# Mutating a nanobody against L-threonylcarbamoyladenylate synthase

The target was L-threonylcarbamoyladenylate synthase from Actinomycetota.

Target sequence: MNDAVVALRARRPVVLPTDTVYGLMAWPGRPEPVERLYRLKGRDPFKPIALLAASMDALVEALPELDVAQAERFLPGGYTLIVPNPEHRFPWITGADPGTIGVRVPVLPPVTAEIVSAIGYVCATSANAAGGPDPRRLEDVPEEIRSACGAVVDGGELPGVPSTVLDLTSGGGEARVLREGEARP

Starting nanobody, numbered sequentially rather than by an antibody scheme: EVQLVESGGRLVRTGGSLRLSCAASGFHIPPINQGWFRQAPGKEREVVAAIRPDTQYHWHADFVKGRFTISRDNAKNTVYLQMNSLKPEDTAVYYCAALGKPRLWWDINIFYWGQGTQVTVSS

All structures and binding effects here were predicted by computation, and none was measured experimentally.

## Round 1: I32->V and W59->L

In the prediction, I32->V in CDR1 and W59->L in CDR2 left the binder holding the target less tightly. Both mutations shrank hydrophobic side chains, but neither design could be placed reliably on the target, so no contacts explained the loss. The starting design remained the baseline.

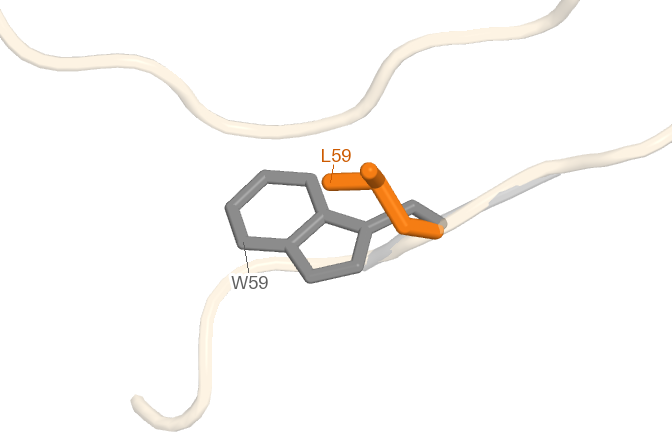
The W59->L site, with the old binder laid onto the new pose, the old side chain gray and the new one orange; target residues, otherwise blue, were too distant to draw. Dashes in these pictures mark polar contacts in a single prediction; the text goes by what most predictions agree on, which may be fewer bonds.

## Round 2: T55->D and W59->Y

The binder with T55->D and W59->Y was predicted to underperform the baseline. CDR2 acquired a negative charge and a smaller aromatic ring. Its position on the target stayed uncertain, leaving the cause unknown, and the pair was dropped.

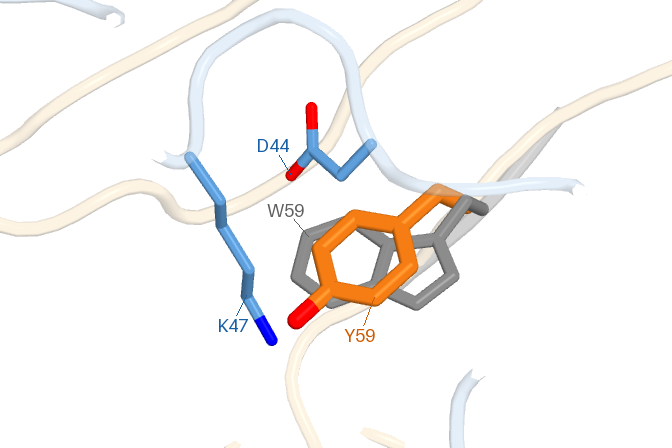
W59->Y with target D44 and K47, the old binder laid onto the new pose.

## Round 3: I32->F and R52->T

The variant with I32->F and R52->T, modelled against the target, showed a loss in affinity. CDR1 gained a ring and CDR2 gave up a long, positive side chain. There was still no dependable interface to interpret, and neither mutation was kept.

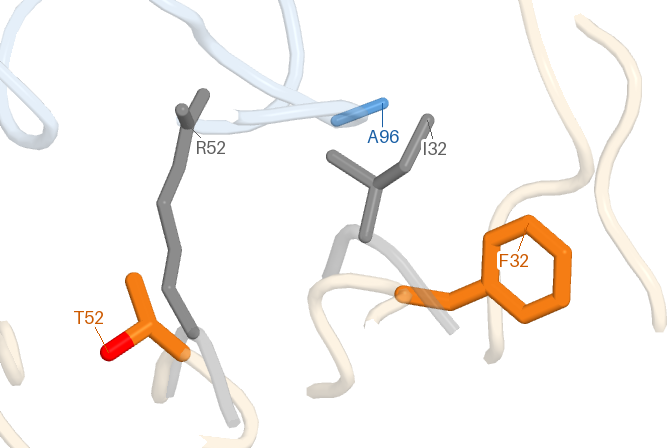
R52->T and I32->F with target A96, the old binder laid onto the new pose.

## Round 4: Y57->R

Introducing Y57->R in CDR2 lowered predicted binding. This single mutation showed a preference for tyrosine over arginine, although the uncertain structures could not say why. The baseline stood.

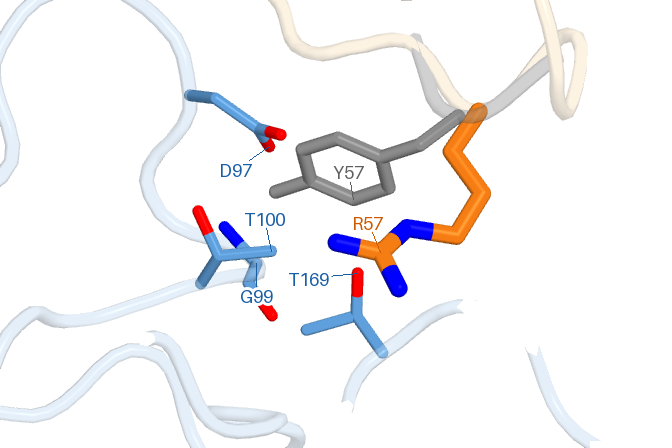
Y57->R with target D97, G99, T100 and T169, the old binder laid onto the new pose.

## Round 5: L99->V and D107->K

The computed outcome of L99->V and D107->K, both in CDR3, was a large gain in binding. For the first time the binder took a well-defined position, with its V99 against target F46. Binder K107 made no persistent contact.

The shorter valine may have fitted better beside the target's aromatic ring, and the charge reversal may have helped at a distance, but the two effects were not separated. Both mutations entered the baseline.

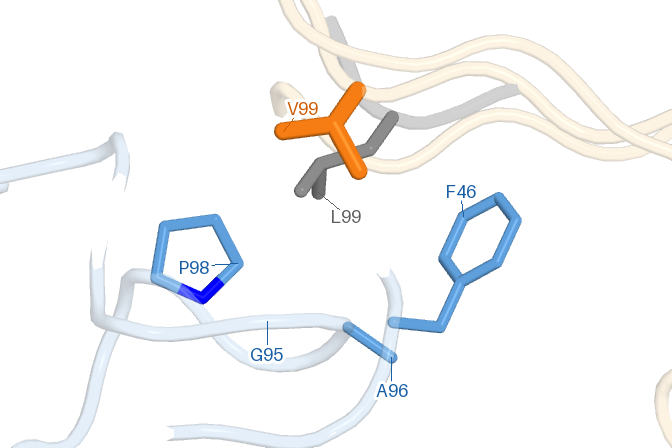
L99->V with target F46, G95, A96 and P98.

## Round 6: G35->F and W59->Y

After G35->F and W59->Y, predicted binding deteriorated sharply. In the baseline, G35 of CDR1 had just grazed target F46, while binder W59 had hydrogen-bonded to the backbone of target G42 and lain along target R43, D44 and P45.

The variant could no longer be placed with confidence and was discarded. Phenylalanine may have crowded target F46, or tyrosine may have covered the target loop less well than tryptophan.

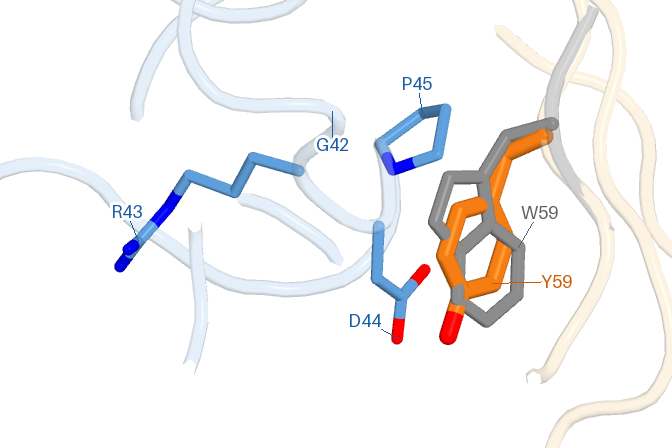
W59->Y with target G42, R43, D44 and P45, the variant laid onto the earlier design's pose.

## Round 7: T55->S and W106->S

As modelled, T55->S and W106->S left the binder gripping the target far more tightly. In CDR2, serine did what threonine had done, touching and hydrogen-bonding to target E35 while its backbone bonded to target R39. Position 106 in CDR3 had no lasting contact before or after.

Binder Y57 gained a contact with target G42, but that seemed too little to explain so large a change. The pair was carried forward.

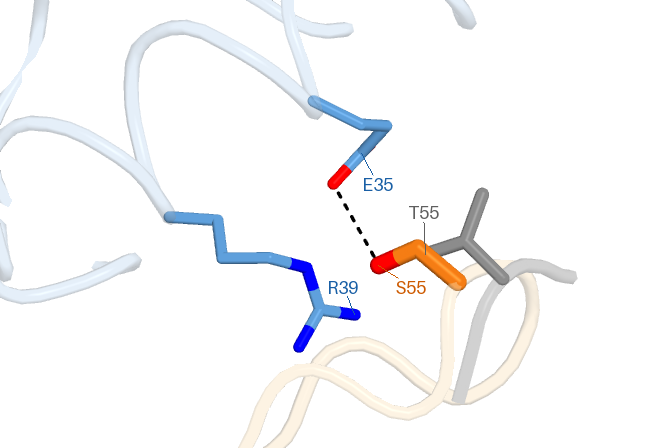
T55->S with target E35 and R39.

## Round 8: V99->Y and I108->D

The binder with V99->Y and I108->D fell far below the baseline in predicted binding. These CDR3 residues had rested against target F46 and H88, respectively, and the variant had no reliable placement. Tyrosine may have been too bulky, consistent with the earlier gain when valine replaced leucine, but aspartate also put a charge at a hydrophobic contact. Both were rejected.

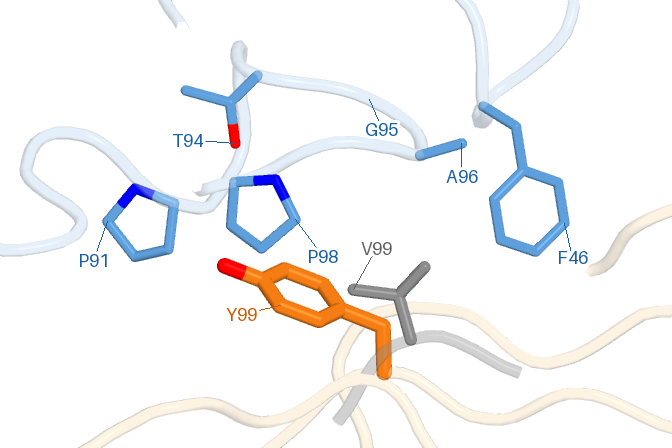
V99->Y with target F46, P91, T94, G95, A96 and P98.

## Round 9: R52->K and S55->K

The variant with R52->K and S55->K, modelled against the target, lost affinity. Binder K52 still touched target E35, Y38 and P45. However, it lacked arginine's salt bridge to target E35 and its hydrogen bonds to target Y38 and the backbones of target P45 and W92.

Binder K55 kept none of serine's contacts with target E35 and R39. Either mutation could have been responsible, and the baseline was unchanged.

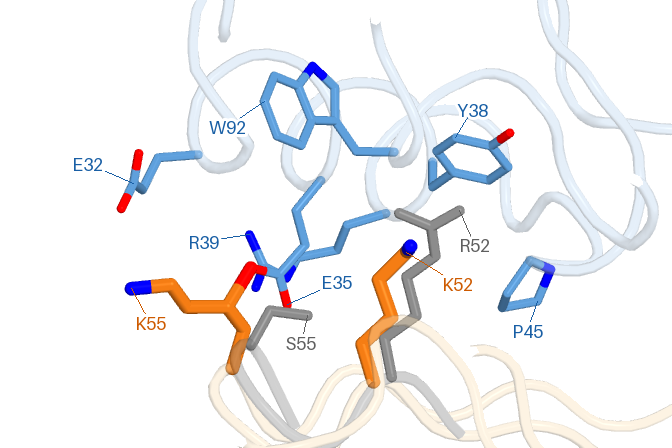
R52->K and S55->K with target E32, E35, Y38, R39, P45 and W92.

## Round 10: A50->L and I108->T

Introducing A50->L and I108->T greatly lowered computed binding. A50 in CDR2 had nestled against target P45 and F46, and binder I108 against target H88. The variant's position became uncertain, perhaps because leucine overfilled a tight space or because threonine offered less hydrophobic surface. The pair was dropped.

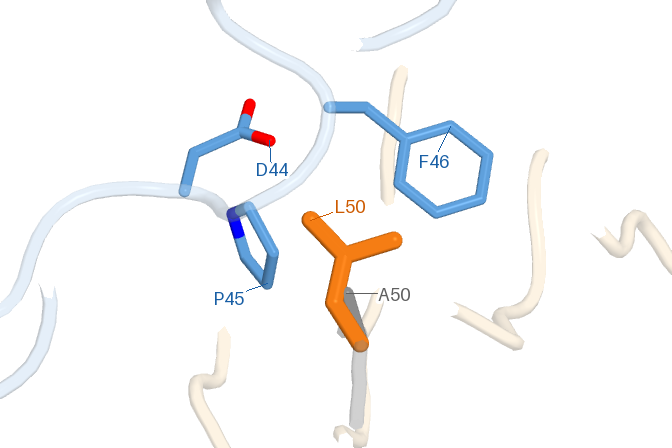
A50->L with target D44, P45 and F46.

## Round 11: Y57->E and W59->H

The predicted outcome of Y57->E and W59->H was a large loss of binding. Binder Y57 had contacted target Y38, R39, G42, R43 and P45, with hydrogen bonds to the backbones of target Y38 and R43. Binder W59 had covered the same target loop from G42 to P45. Replacing both large rings plausibly removed a central anchor, since no trustworthy complex emerged. The baseline was retained.

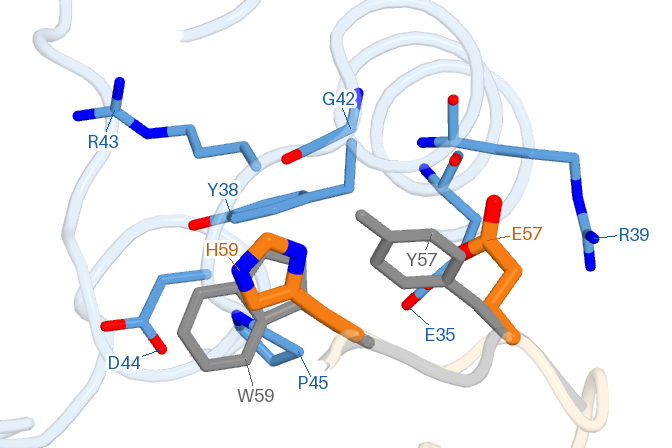
Y57->E and W59->H with target E35, Y38, R39 and G42 through P45, the variant laid onto the earlier design's pose.

## Round 12: Y57->E

After Y57->E alone, modelled binding deteriorated severely. Glutamate touched target R39 and formed a salt bridge with it, but lost the ring's other contacts and both hydrogen bonds. Binder N33 and R52 also stopped resting on target P45, and N33 lost its hydrogen bond there.

Pairing charges apparently could not replace a broad ring whose hydroxyl could reach the target backbone. Tyrosine stayed.

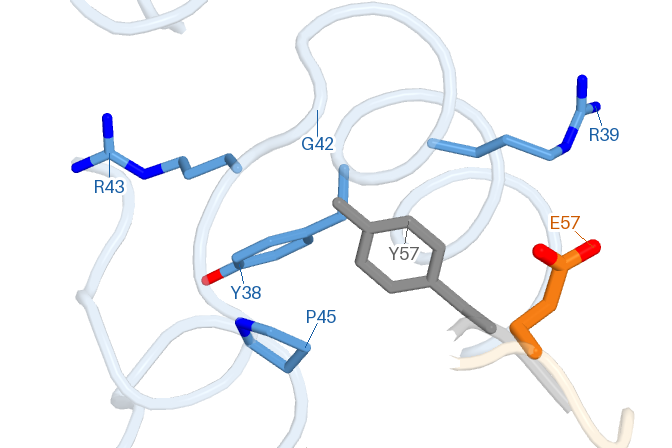
Y57->E with target Y38, R39, G42, R43 and P45.

## Round 13: R52->M

In the prediction, R52->M left the binder holding the target more tightly. Methionine preserved the contacts with target E35, Y38 and P45 while giving up arginine's salt bridge and hydrogen bonds. Binder K107 also settled against target E87.

Burying a charge costs favorable interactions with water, so a neutral, flexible chain may have suited this site better. That reading also fitted round 9, where lysine kept the charge without the bonds. M52 joined the baseline.

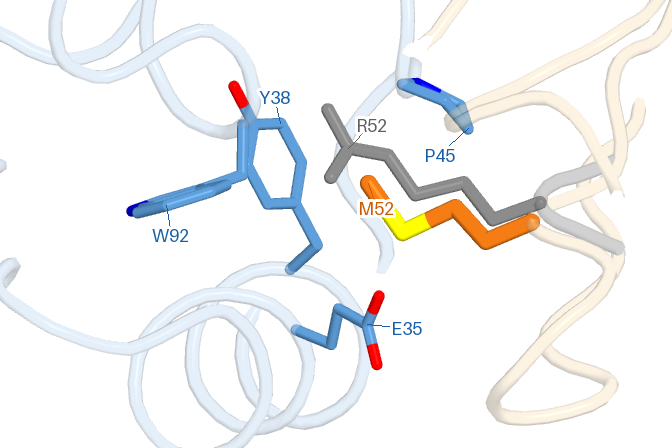
R52->M with target E35, Y38, P45 and W92.

## Round 14: W59->K

The binder with W59->K was predicted to underperform the baseline by a wide margin. Lysine kept the hydrogen bond to the backbone of target G42 and touched target G42 and D44, but no longer covered target R43 and P45. CDR3 contacts also shifted: binder I108 and N109 took over from P102 and I110 around target H88 and P91, and binder K107 stopped resting against target E87.

Because the hydrogen bond survived, tryptophan's broad surface was probably what mattered. W59 was retained.

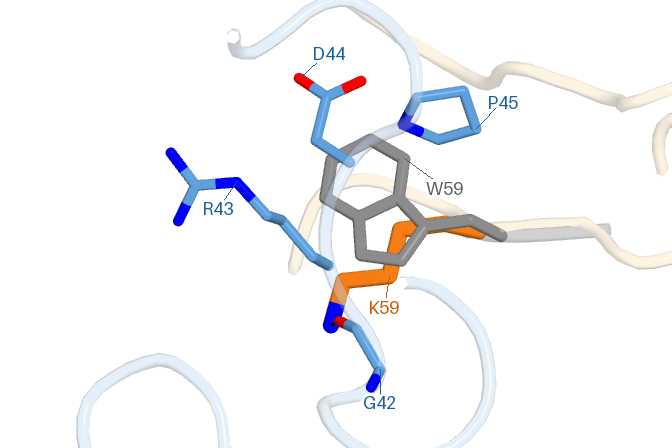
W59->K with target G42, R43, D44 and P45.

## Round 15: W105->P

The computed outcome of W105->P in CDR3 was no real change in binding. Tryptophan had made no stable contact, and proline only brushed target E87. The backbones of binder S106 and I108 gained hydrogen bonds to target H88, while binder K107 lost its salt bridge to target E87. These changes may have cancelled out, and the mutation was not adopted.

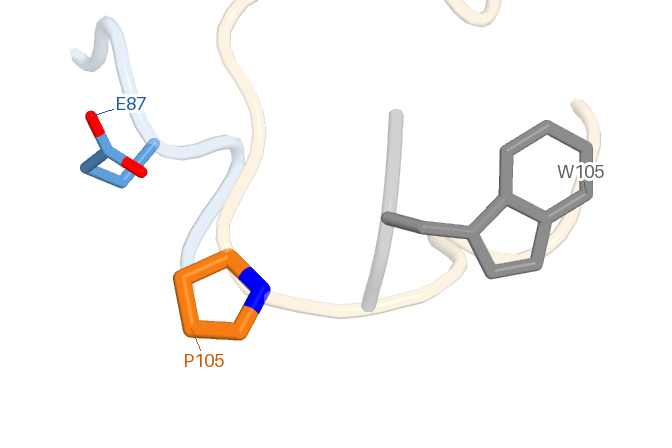
W105->P with target E87, the old binder laid onto the new pose.

## Round 16: Q34->M and D54->V

After Q34->M and D54->V, predicted binding deteriorated. Position 34 in CDR1 only grazed target F46 in either form. In CDR2, valine replaced a negative charge near target E35 with a nonpolar contact, and binder S55 gained hydrogen bonds to that glutamate.

However, binder N33 and P102 no longer rested against target P45 and P91, respectively. Those losses may have outweighed the relief from repulsion, and neither mutation was kept.

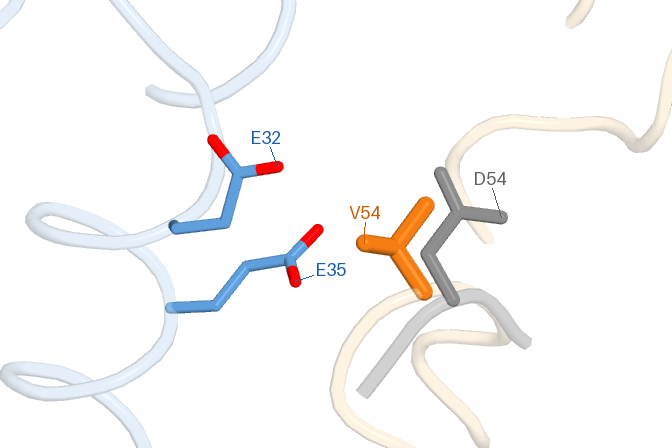
D54->V with target E32 and E35.

## The final design

The best design came from round 13 and carried R52->M, T55->S, L99->V, W106->S and D107->K. It had a confidently modelled interface and was predicted to bind far better than the starting nanobody.

Final sequence: EVQLVESGGRLVRTGGSLRLSCAASGFHIPPINQGWFRQAPGKEREVVAAIMPDSQYHWHADFVKGRFTISRDNAKNTVYLQMNSLKPEDTAVYYCAAVGKPRLWSKINIFYWGQGTQVTVSS

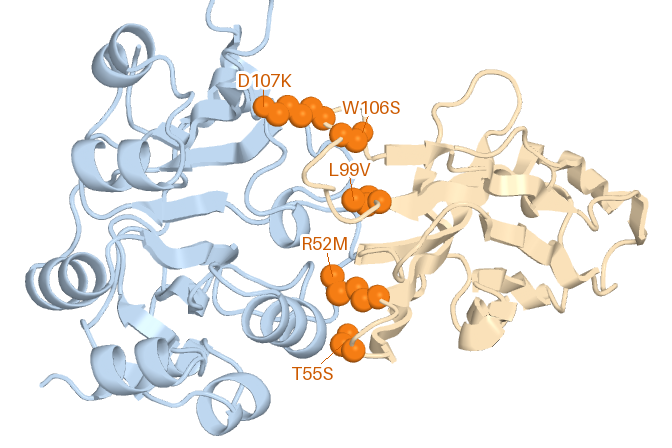
The whole final complex, with the target pale blue, the binder pale orange and the side chains that differed from the start as orange spheres.

## What the predictions favored

The clearest preference was for large aromatic side chains at binder Y57 and W59, which covered the target from Y38 to P45 and hydrogen-bonded to its backbone. Nearby, neutral methionine was favored over arginine at binder position 52, and a small polar residue appeared to suit position 55.

Target F46 was surrounded by binder N33, F37, A50, A97, V99 and F111. Keeping binder positions 35, 50 and 99 small seemed preferable, although that evidence came only from paired mutations. Further along, binder I32, P102 and I110 supplied nonpolar contacts across target H88, P91, W92 and P98, and binder K107 paired with target E87.

The predictions argued against replacing either CDR2 aromatic anchor, adding bulk around target F46, or giving up broad surface contact for a salt bridge.